Q: How can an antibody grip a helical surface where leucines lie among glutamates, glutamines and basic side chains? That is the problem posed by the carrier domain of Bacillus subtilis plipastatin synthase subunit C.

The target: PPRNELEEQLALIWQEVLGIQRIGIEDSFFELGGDSIKALQVSARLGRYGLSLQVSDLFRHPKIKDLSPFIRKSE

The starting Fv, numbered sequentially along each chain: VH: QVQLVESGGGVVQPGRSLRLSCAASGFTFSDYNMHWVRQAPGKGLEWVAVIAYIGNRESYIESVKGRFTISRDNSKNTLYLQMNSLRVEDTAVYYCALDRNLAAYSITNWGQGTLVTVSS VL: DVVMTQSPLSLAVTLGQPASISCRSTQSLEDSFGFYYLNWFQQRPGQSPRRLIYKASNRASGVPDRFSGSESGTDFTLKISRVEAEDVGLYYCMQGRFRPFTFGQGTKVEIK

Folding the sequences together gives this model.
Amino acid sequence: PPRNELEEQLALIWQEVLGIQRIGIEDSFFELGGDSIKALQVSARLGRYGLSLQVSDLFRHPKIKDLSPFIRKSE
Amino acid sequence: QVQLVESGGGVVQPGRSLRLSCAASGFTFSDYNMHWVRQAPGKGLEWVAVIAYIGNRESYIESVKGRFTISRDNSKNTLYLQMNSLRVEDTAVYYCALDRNLAAYSITNWGQGTLVTVSS
Amino acid sequence: DVVMTQSPLSLAVTLGQPASISCRSTQSLEDSFGFYYLNWFQQRPGQSPRRLIYKASNRASGVPDRFSGSESGTDFTLKISRVEAEDVGLYYCMQGRFRPFTFGQGTKVEIK
Repeated sequence: PPRNELEEQLALIWQEVLGIQRIGIEDSFFELGGDSIKALQVSARLGRYGLSLQVSDLFRHPKIKDLSPFIRKSE
Repeated sequence: QVQLVESGGGVVQPGRSLRLSCAASGFTFSDYNMHWVRQAPGKGLEWVAVIAYIGNRESYIESVKGRFTISRDNSKNTLYLQMNSLRVEDTAVYYCALDRNLAAYSITNWGQGTLVTVSS
Repeated sequence: DVVMTQSPLSLAVTLGQPASISCRSTQSLEDSFGFYYLNWFQQRPGQSPRRLIYKASNRASGVPDRFSGSESGTDFTLKISRVEAEDVGLYYCMQGRFRPFTFGQGTKVEIK
């Protein structure tokens, strides 16, 4: 389960983008059917809330537990 | 203008059920997480539950798990709290709460509250 | 659960004088990009709470500039530079980093 509110937000966005009902922080984005277009959708959704994610970071860190340190404030 | 209007409060005996509703307007309801926060008479605020904007991701305080169910109907712009197996300690004003700014991790708007009294 | 401890629990202030309320968290509320998940709410007598401060130091829309928030580690402070009659009520801090979200016990502000 998510360990903090940022991880919860990421899990929620992943559920929305991937169309899957359950996302854990150890699930791999790409093993769940994620692709580069869906990665851009994740980034766009985060931008709505003033946060940003480089898609390359999602490719390198496809699990929420490892990704959250790379989430940044939008410029 | 954001409006949150709670209803469904009342006086009930311990062990009974009650369903609270919150009618939302003035914002795109389906974009935001929604919360219930309660305040026992003469006491402080206590967060109770949250439901995500997609409607299938929820969290609760431990004392209400298994008894309360938060839900939402995005087509009706309505948030619900189904309260089963009510206890005297559940007596409180229940507030519907909106968080419009996920990055702030806050509550941006509060309803006026509805009173639930559990007494024998 | 993260415990939020407010001090003082009651505060009587002369009109026009400053007031200061502190709130301490048992865990860090700062994330890796510098956001503090600490909020301040005001509840006037007989009313619903309203947001004053979010992210520890940002005033919400419509909140007078006599209200300010600051942080030092896990200690957070709400200041009212010049208390007015309308400032009477309860003040709560709330942390939003860890579920369950938790509030401080509240601080009652009165005019003496």

A: It has to cover nonpolar patches while accommodating the polar groups around them. Every structure and binding verdict here comes from computation, not experiment.

Q: What does heavy-chain Leu102Glu + light-chain Ser32Ile + light-chain Phe98Tyr do?

A: Predicted binding is reduced. Originally, Leu102 rests on target Tyr49, Ser32 grazes target Ser68 and Pro69, and Phe98 meets target Asn4. The variant has no reliable pose, and no single replacement can be blamed.

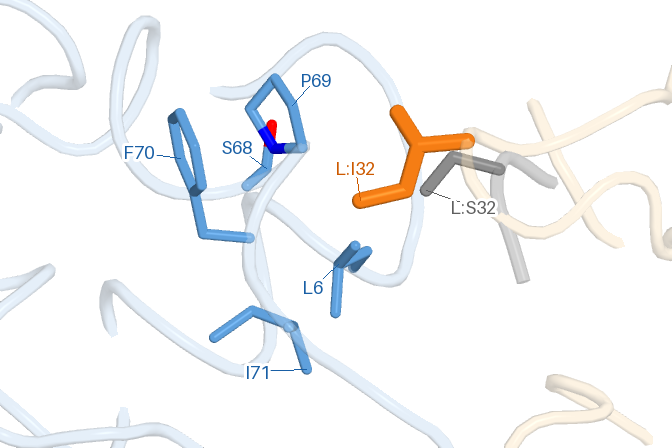
Light-chain Ser32Ile, old side chain gray and new orange, with target Ser68, Pro69 and Ile71 in blue. The close-ups each come from a single predicted structure, whose polar contacts are dashed; only those that persist from model to model count as bonds in the text.

Q: And heavy-chain Asn56Tyr alone?

A: It is predicted to be deleterious. Asn56 hydrogen-bonds to target Gln15 in the starting design. Losing that bond may matter here, but the tyrosine's placement is uncertain.

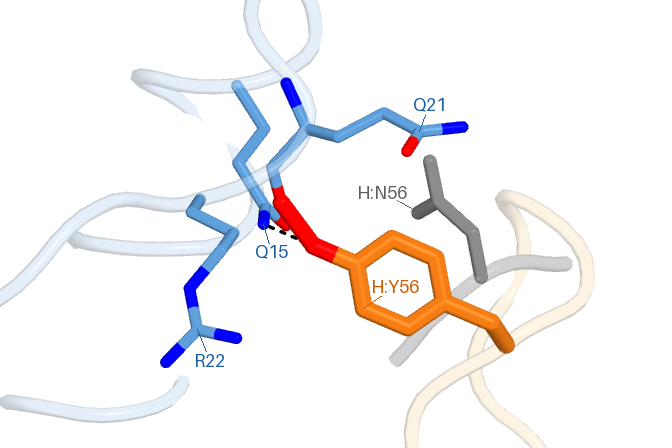
Heavy-chain Asn56Tyr with target Gln15, Gln21 and Arg22.

Q: What about light-chain Phe35Glu?

A: Predicted affinity decreases. Phe35 lies against target Lys73. Glutamate could in principle pair with that lysine, but no dependable pose emerges to explain the result.

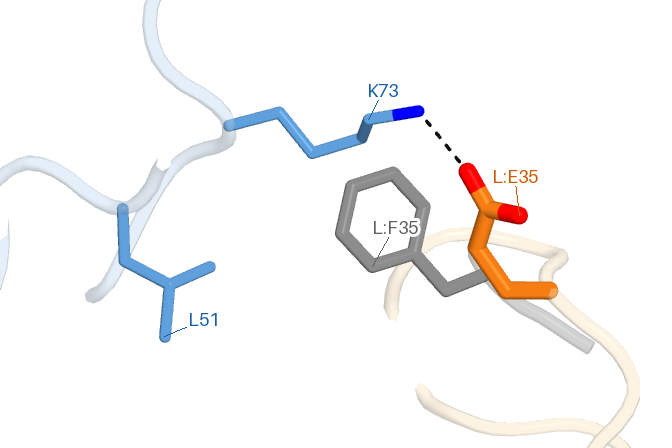
Light-chain Phe35Glu with target Leu51 and Lys73.

Q: How does heavy-chain Tyr32Val + heavy-chain Arg57Leu + light-chain Arg99Ile fare?

A: The predicted effect is negative. Tyr32 has no stable target contact, but Arg57 forms a salt bridge with target Glu8, and Arg99 with target Glu5 and Glu8. Nonpolar replacements plausibly leave those acids without partners, although the new geometry is unresolved.

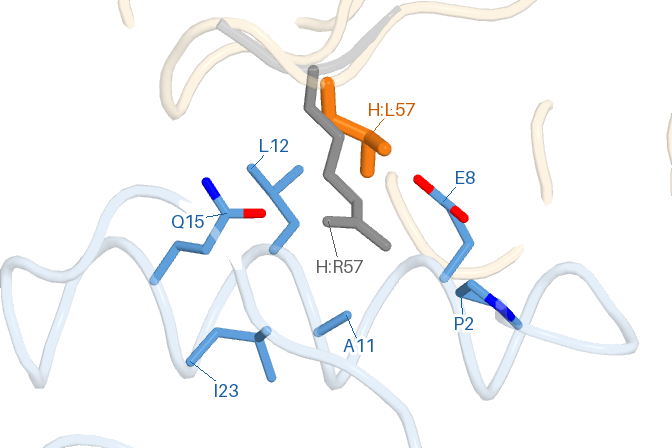
Heavy-chain Arg57Leu, overlaid on the earlier design's pose, with target Glu8, Leu12 and Gln15.

Q: What comes of light-chain Phe33Trp + Arg97Gln + Phe101His?

A: Predicted binding is improved, making this the current lead. Phe33 contacts target Leu51 and Ile71, whereas the larger tryptophan lies against Ile71 and Arg72. Position 97 keeps its backbone-to-backbone hydrogen bond with target Glu5, which needs no arginine side chain, while His101 meets Glu5 more lightly than phenylalanine does.

Elsewhere, light-chain Tyr37 gains a hydrogen bond to target Lys73, and heavy-chain Asp31 loses its backbone bond to target Tyr49. The broader ring may help, but the three replacements are carried forward together, their shares unknown.

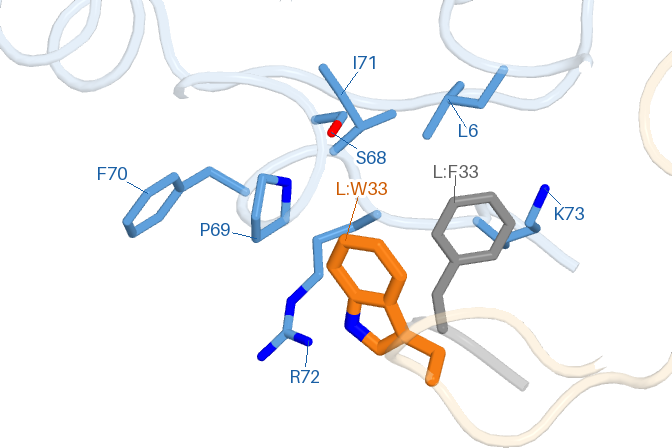
Light-chain Phe33Trp with target Ile71, Arg72 and Lys73.

Q: On that lead, what does heavy-chain Leu102Arg do?

A: It is predicted to be neutral, so leucine stays. Both residues lean on target Tyr49 and make a backbone hydrogen bond to target Gln9. Arginine's long hydrocarbon stem probably stands in for leucine.

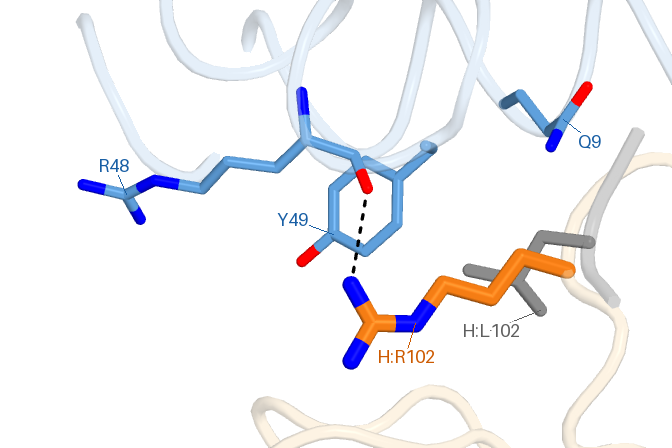
Heavy-chain Leu102Arg with target Gln9, Arg48 and Tyr49.

Q: And heavy-chain Tyr53Asp + heavy-chain Tyr105Trp + light-chain Gly96Asn?

A: Predicted affinity decreases sharply. In the current lead, Tyr53 covers target Leu12, Glu16 and Tyr49 and hydrogen-bonds to Glu16. Tyr105 contacts target Glu5, Gln9 and Lys73, and Gly96 brushes Glu5. Aspartate would remove a ring and put like charge near Glu16, a possible cause that remains conjecture without a trustworthy pose.

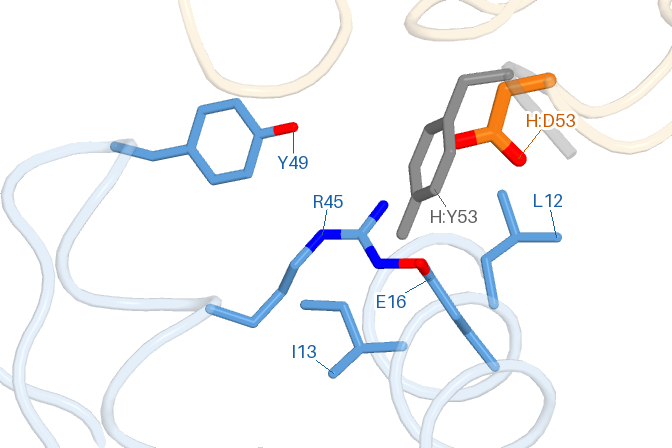
Heavy-chain Tyr53Asp with target Leu12, Glu16 and Tyr49.

Q: What does heavy-chain Asn56Tyr do in the current lead?

A: Predicted binding is essentially unchanged, and the replacement is not kept. The hydrogen bond to target Gln15 gives way to packing against target Gln21, while heavy-chain Ile54 loses touch with Gln15. The exchange appears roughly even.

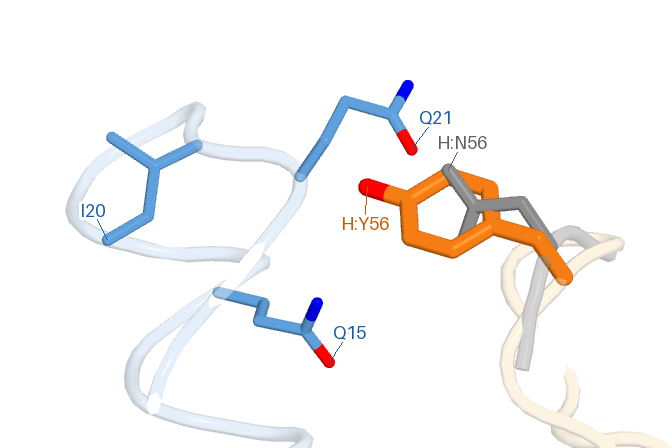
Heavy-chain Asn56Tyr with target Gln15, Ile20 and Gln21.

Q: How about heavy-chain Arg57Ile + light-chain Phe98Tyr + light-chain Arg99Gln?

A: This is predicted to be very harmful, and the variant cannot be placed with confidence. Position 98, formerly against target Asn4, stays aromatic, but both arginines serving target Glu5 and Glu8 disappear again. That suggests their charge matters, though neither is changed alone.

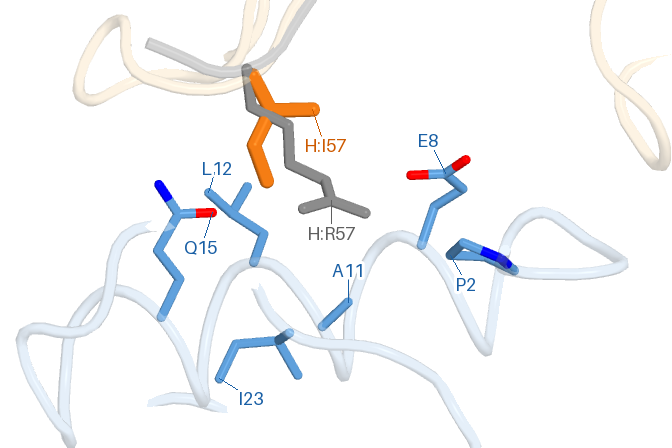
Heavy-chain Arg57Ile, overlaid on the earlier design's pose, with target Glu8, Leu12 and Gln15.

Q: What of heavy-chain Leu102Pro + heavy-chain Tyr105Phe + light-chain Arg99Gln?

A: Predicted binding is greatly reduced. With no credible pose, there are several candidate causes. Proline could disturb the backbone hydrogen bond to target Gln9, phenylalanine lacks a hydroxyl for target Lys73, and glutamine cannot form salt bridges with target Glu5 and Glu8.

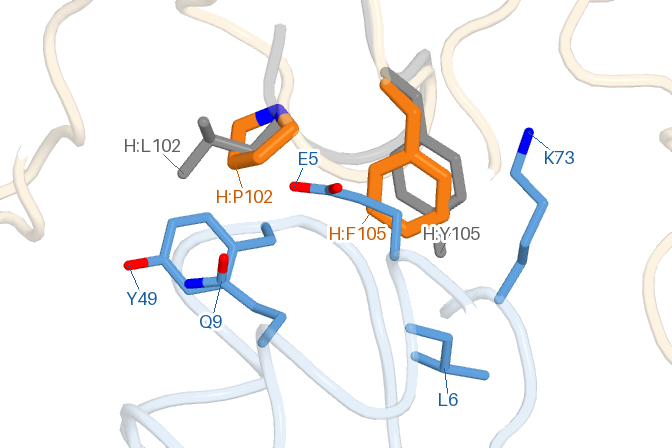
Heavy-chain Tyr105Phe and Leu102Pro with target Gln9, Tyr49 and Lys73.

Q: And heavy-chain Asn56Tyr + light-chain Ser32Asn + light-chain Gly96Arg?

A: Predicted affinity increases, and all three enter the current lead. Tyr56 trades the bond to target Gln15 for one to the backbone of target Ile20, and rests on target Gln21. Where Ser32 only skims target Pro69, Asn32 hydrogen-bonds to the backbone of target Ser68. Arg96 turns a glancing contact with target Glu5 into a salt bridge.

Neighbours adjust too: light-chain Trp33 reaches target Leu51, while heavy-chain Tyr105 leaves target Glu5 and Gln9. Since Tyr56 alone is predicted to be neutral, the gain probably involves the light-chain replacements.

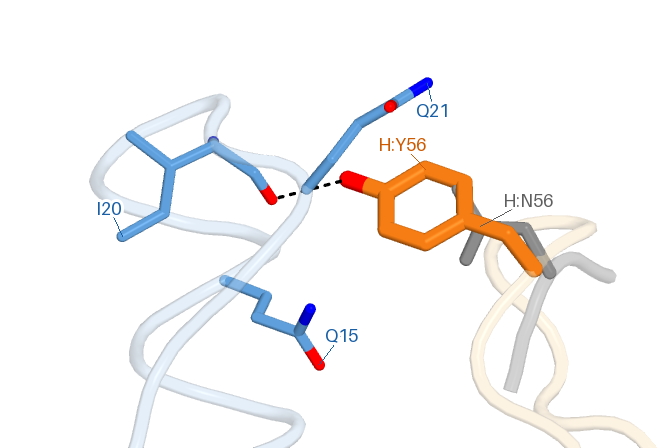
Heavy-chain Asn56Tyr with target Gln15, Ile20 and Gln21.

Q: What does light-chain Phe98Tyr do by itself?

A: It is predicted to be harmless but brings no gain, so phenylalanine remains. Faint contact with target Arg3 and Asn4 becomes firmer packing against Asn4, with no hydrogen bond to the target from the added hydroxyl.

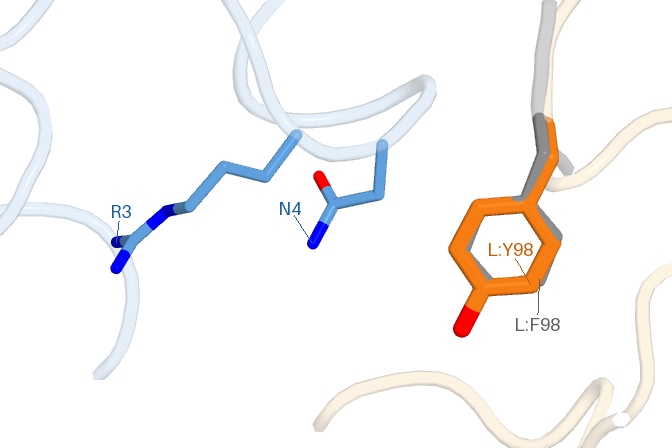
Light-chain Phe98Tyr with target Arg3 and Asn4.

Q: How does heavy-chain Ala52Asn + Leu102Ile + Tyr105Met turn out?

A: The predicted effect is strongly negative. Position 52 stays on target Leu12, and position 102 shifts from target Glu5, Leu6 and Gln9 to Gln9 and Tyr49. Met105 touches Glu5 and Leu6 but lacks tyrosine's bond to target Lys73.

Hydrogen bonds also vanish between heavy-chain Arg57 and target Gln15, and between light-chain Asn32 and target Ser68. Others form to target Gln9 and Tyr49, so the contacts do not fully explain so large a drop.

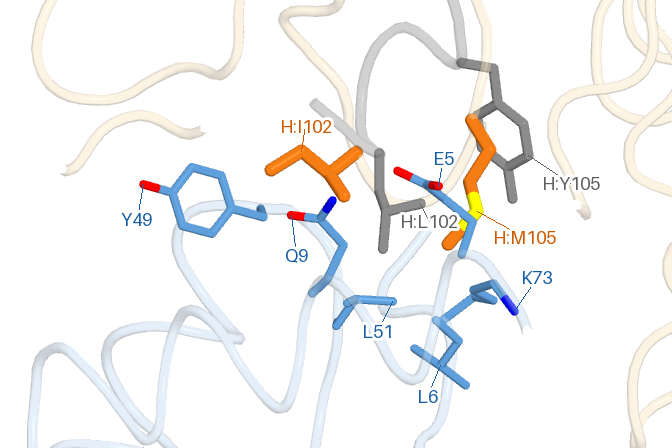
Heavy-chain Leu102Ile and Tyr105Met with target Glu5, Leu6, Gln9 and Tyr49.

Q: What about heavy-chain Tyr53Gly + heavy-chain Ile54Val + light-chain Phe98Tyr?

A: The combination is predicted to be deleterious. Gly53 gives up packing against target Leu12 and Glu16, along with the Glu16 hydrogen bond. The shorter Val54 keeps Glu16 but loses Leu12. Tyr98 meets target Asn4 as it does alone, so the trimmed heavy-chain side chains are the likelier cause.

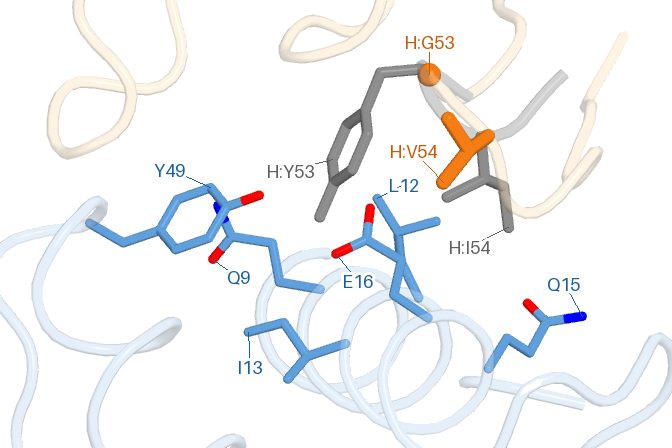
Heavy-chain Tyr53Gly and Ile54Val with target Leu12 and Glu16.

Q: And light-chain Phe35Glu in the current lead?

A: It is predicted to be beneficial and is kept. Ring packing against target Lys73 becomes a salt bridge. Heavy-chain Tyr105 loses its bond to that lysine, and light-chain Lys55 now sits close to it, a repulsion the glutamate may soften. The same replacement lowers predicted affinity in the starting design, so its value seems to depend on the intervening changes.

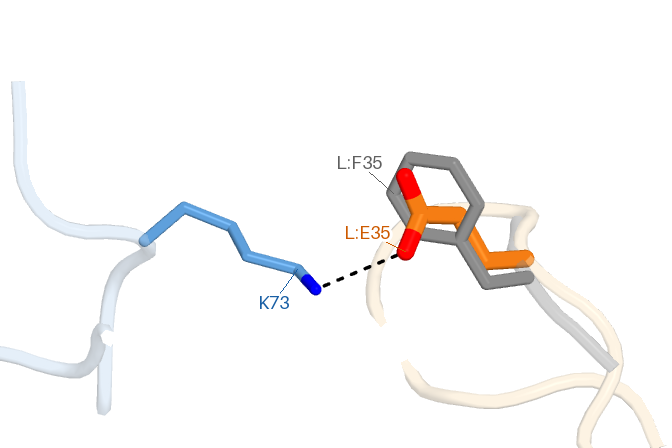
Light-chain Phe35Glu with target Lys73.

Q: Which design is best overall?

A: This last variant, with heavy-chain Asn56Tyr and light-chain Ser32Asn + Phe33Trp + Phe35Glu + Gly96Arg + Arg97Gln + Phe101His. Predicted binding is greatly improved over the start, with moderate confidence in the modelled interface.

Its sequence: VH: QVQLVESGGGVVQPGRSLRLSCAASGFTFSDYNMHWVRQAPGKGLEWVAVIAYIGYRESYIESVKGRFTISRDNSKNTLYLQMNSLRVEDTAVYYCALDRNLAAYSITNWGQGTLVTVSS VL: DVVMTQSPLSLAVTLGQPASISCRSTQSLEDNWGEYYLNWFQQRPGQSPRRLIYKASNRASGVPDRFSGSESGTDFTLKISRVEAEDVGLYYCMQRQFRPHTFGQGTKVEIK

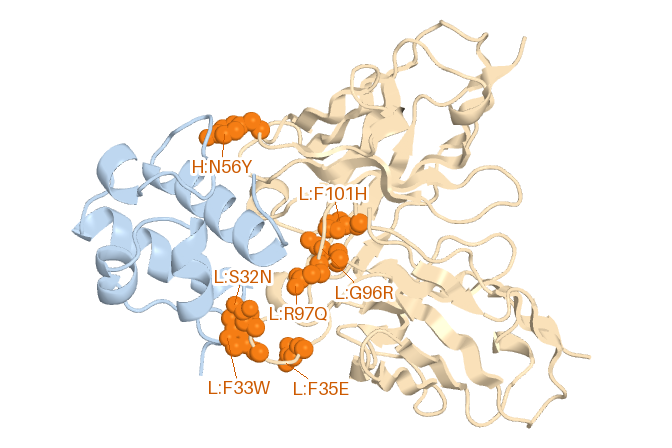
The whole final complex, target pale blue and binder pale orange, with side chains that differ from the start as orange spheres.

Q: What does this target want from a binder?

A: The predictions favor heavy-chain Tyr53 and Ile54 covering target Leu12, with the tyrosine hydrogen-bonding to target Glu16. They also favor positive charge from heavy-chain Arg57 and light-chain Arg99 at the target's Glu5 and Glu8 patch. Light-chain Arg96 arrives in a favored combination, but its salt bridge is not among the final contacts.

Around target Ile71 to Lys73, they favor a broad aromatic at light-chain 33 and, with the other retained replacements present, glutamate at light-chain 35. Light-chain Asn32 and heavy-chain Tyr56 add hydrogen bonds to the target's backbone. Light-chain 98 accepts phenylalanine or tyrosine, and heavy-chain 102 leucine or arginine.

The predictions disfavor combinations that strip away the salt-bridging arginines, shrink heavy-chain Tyr53, or alter heavy-chain 102 and 105 together.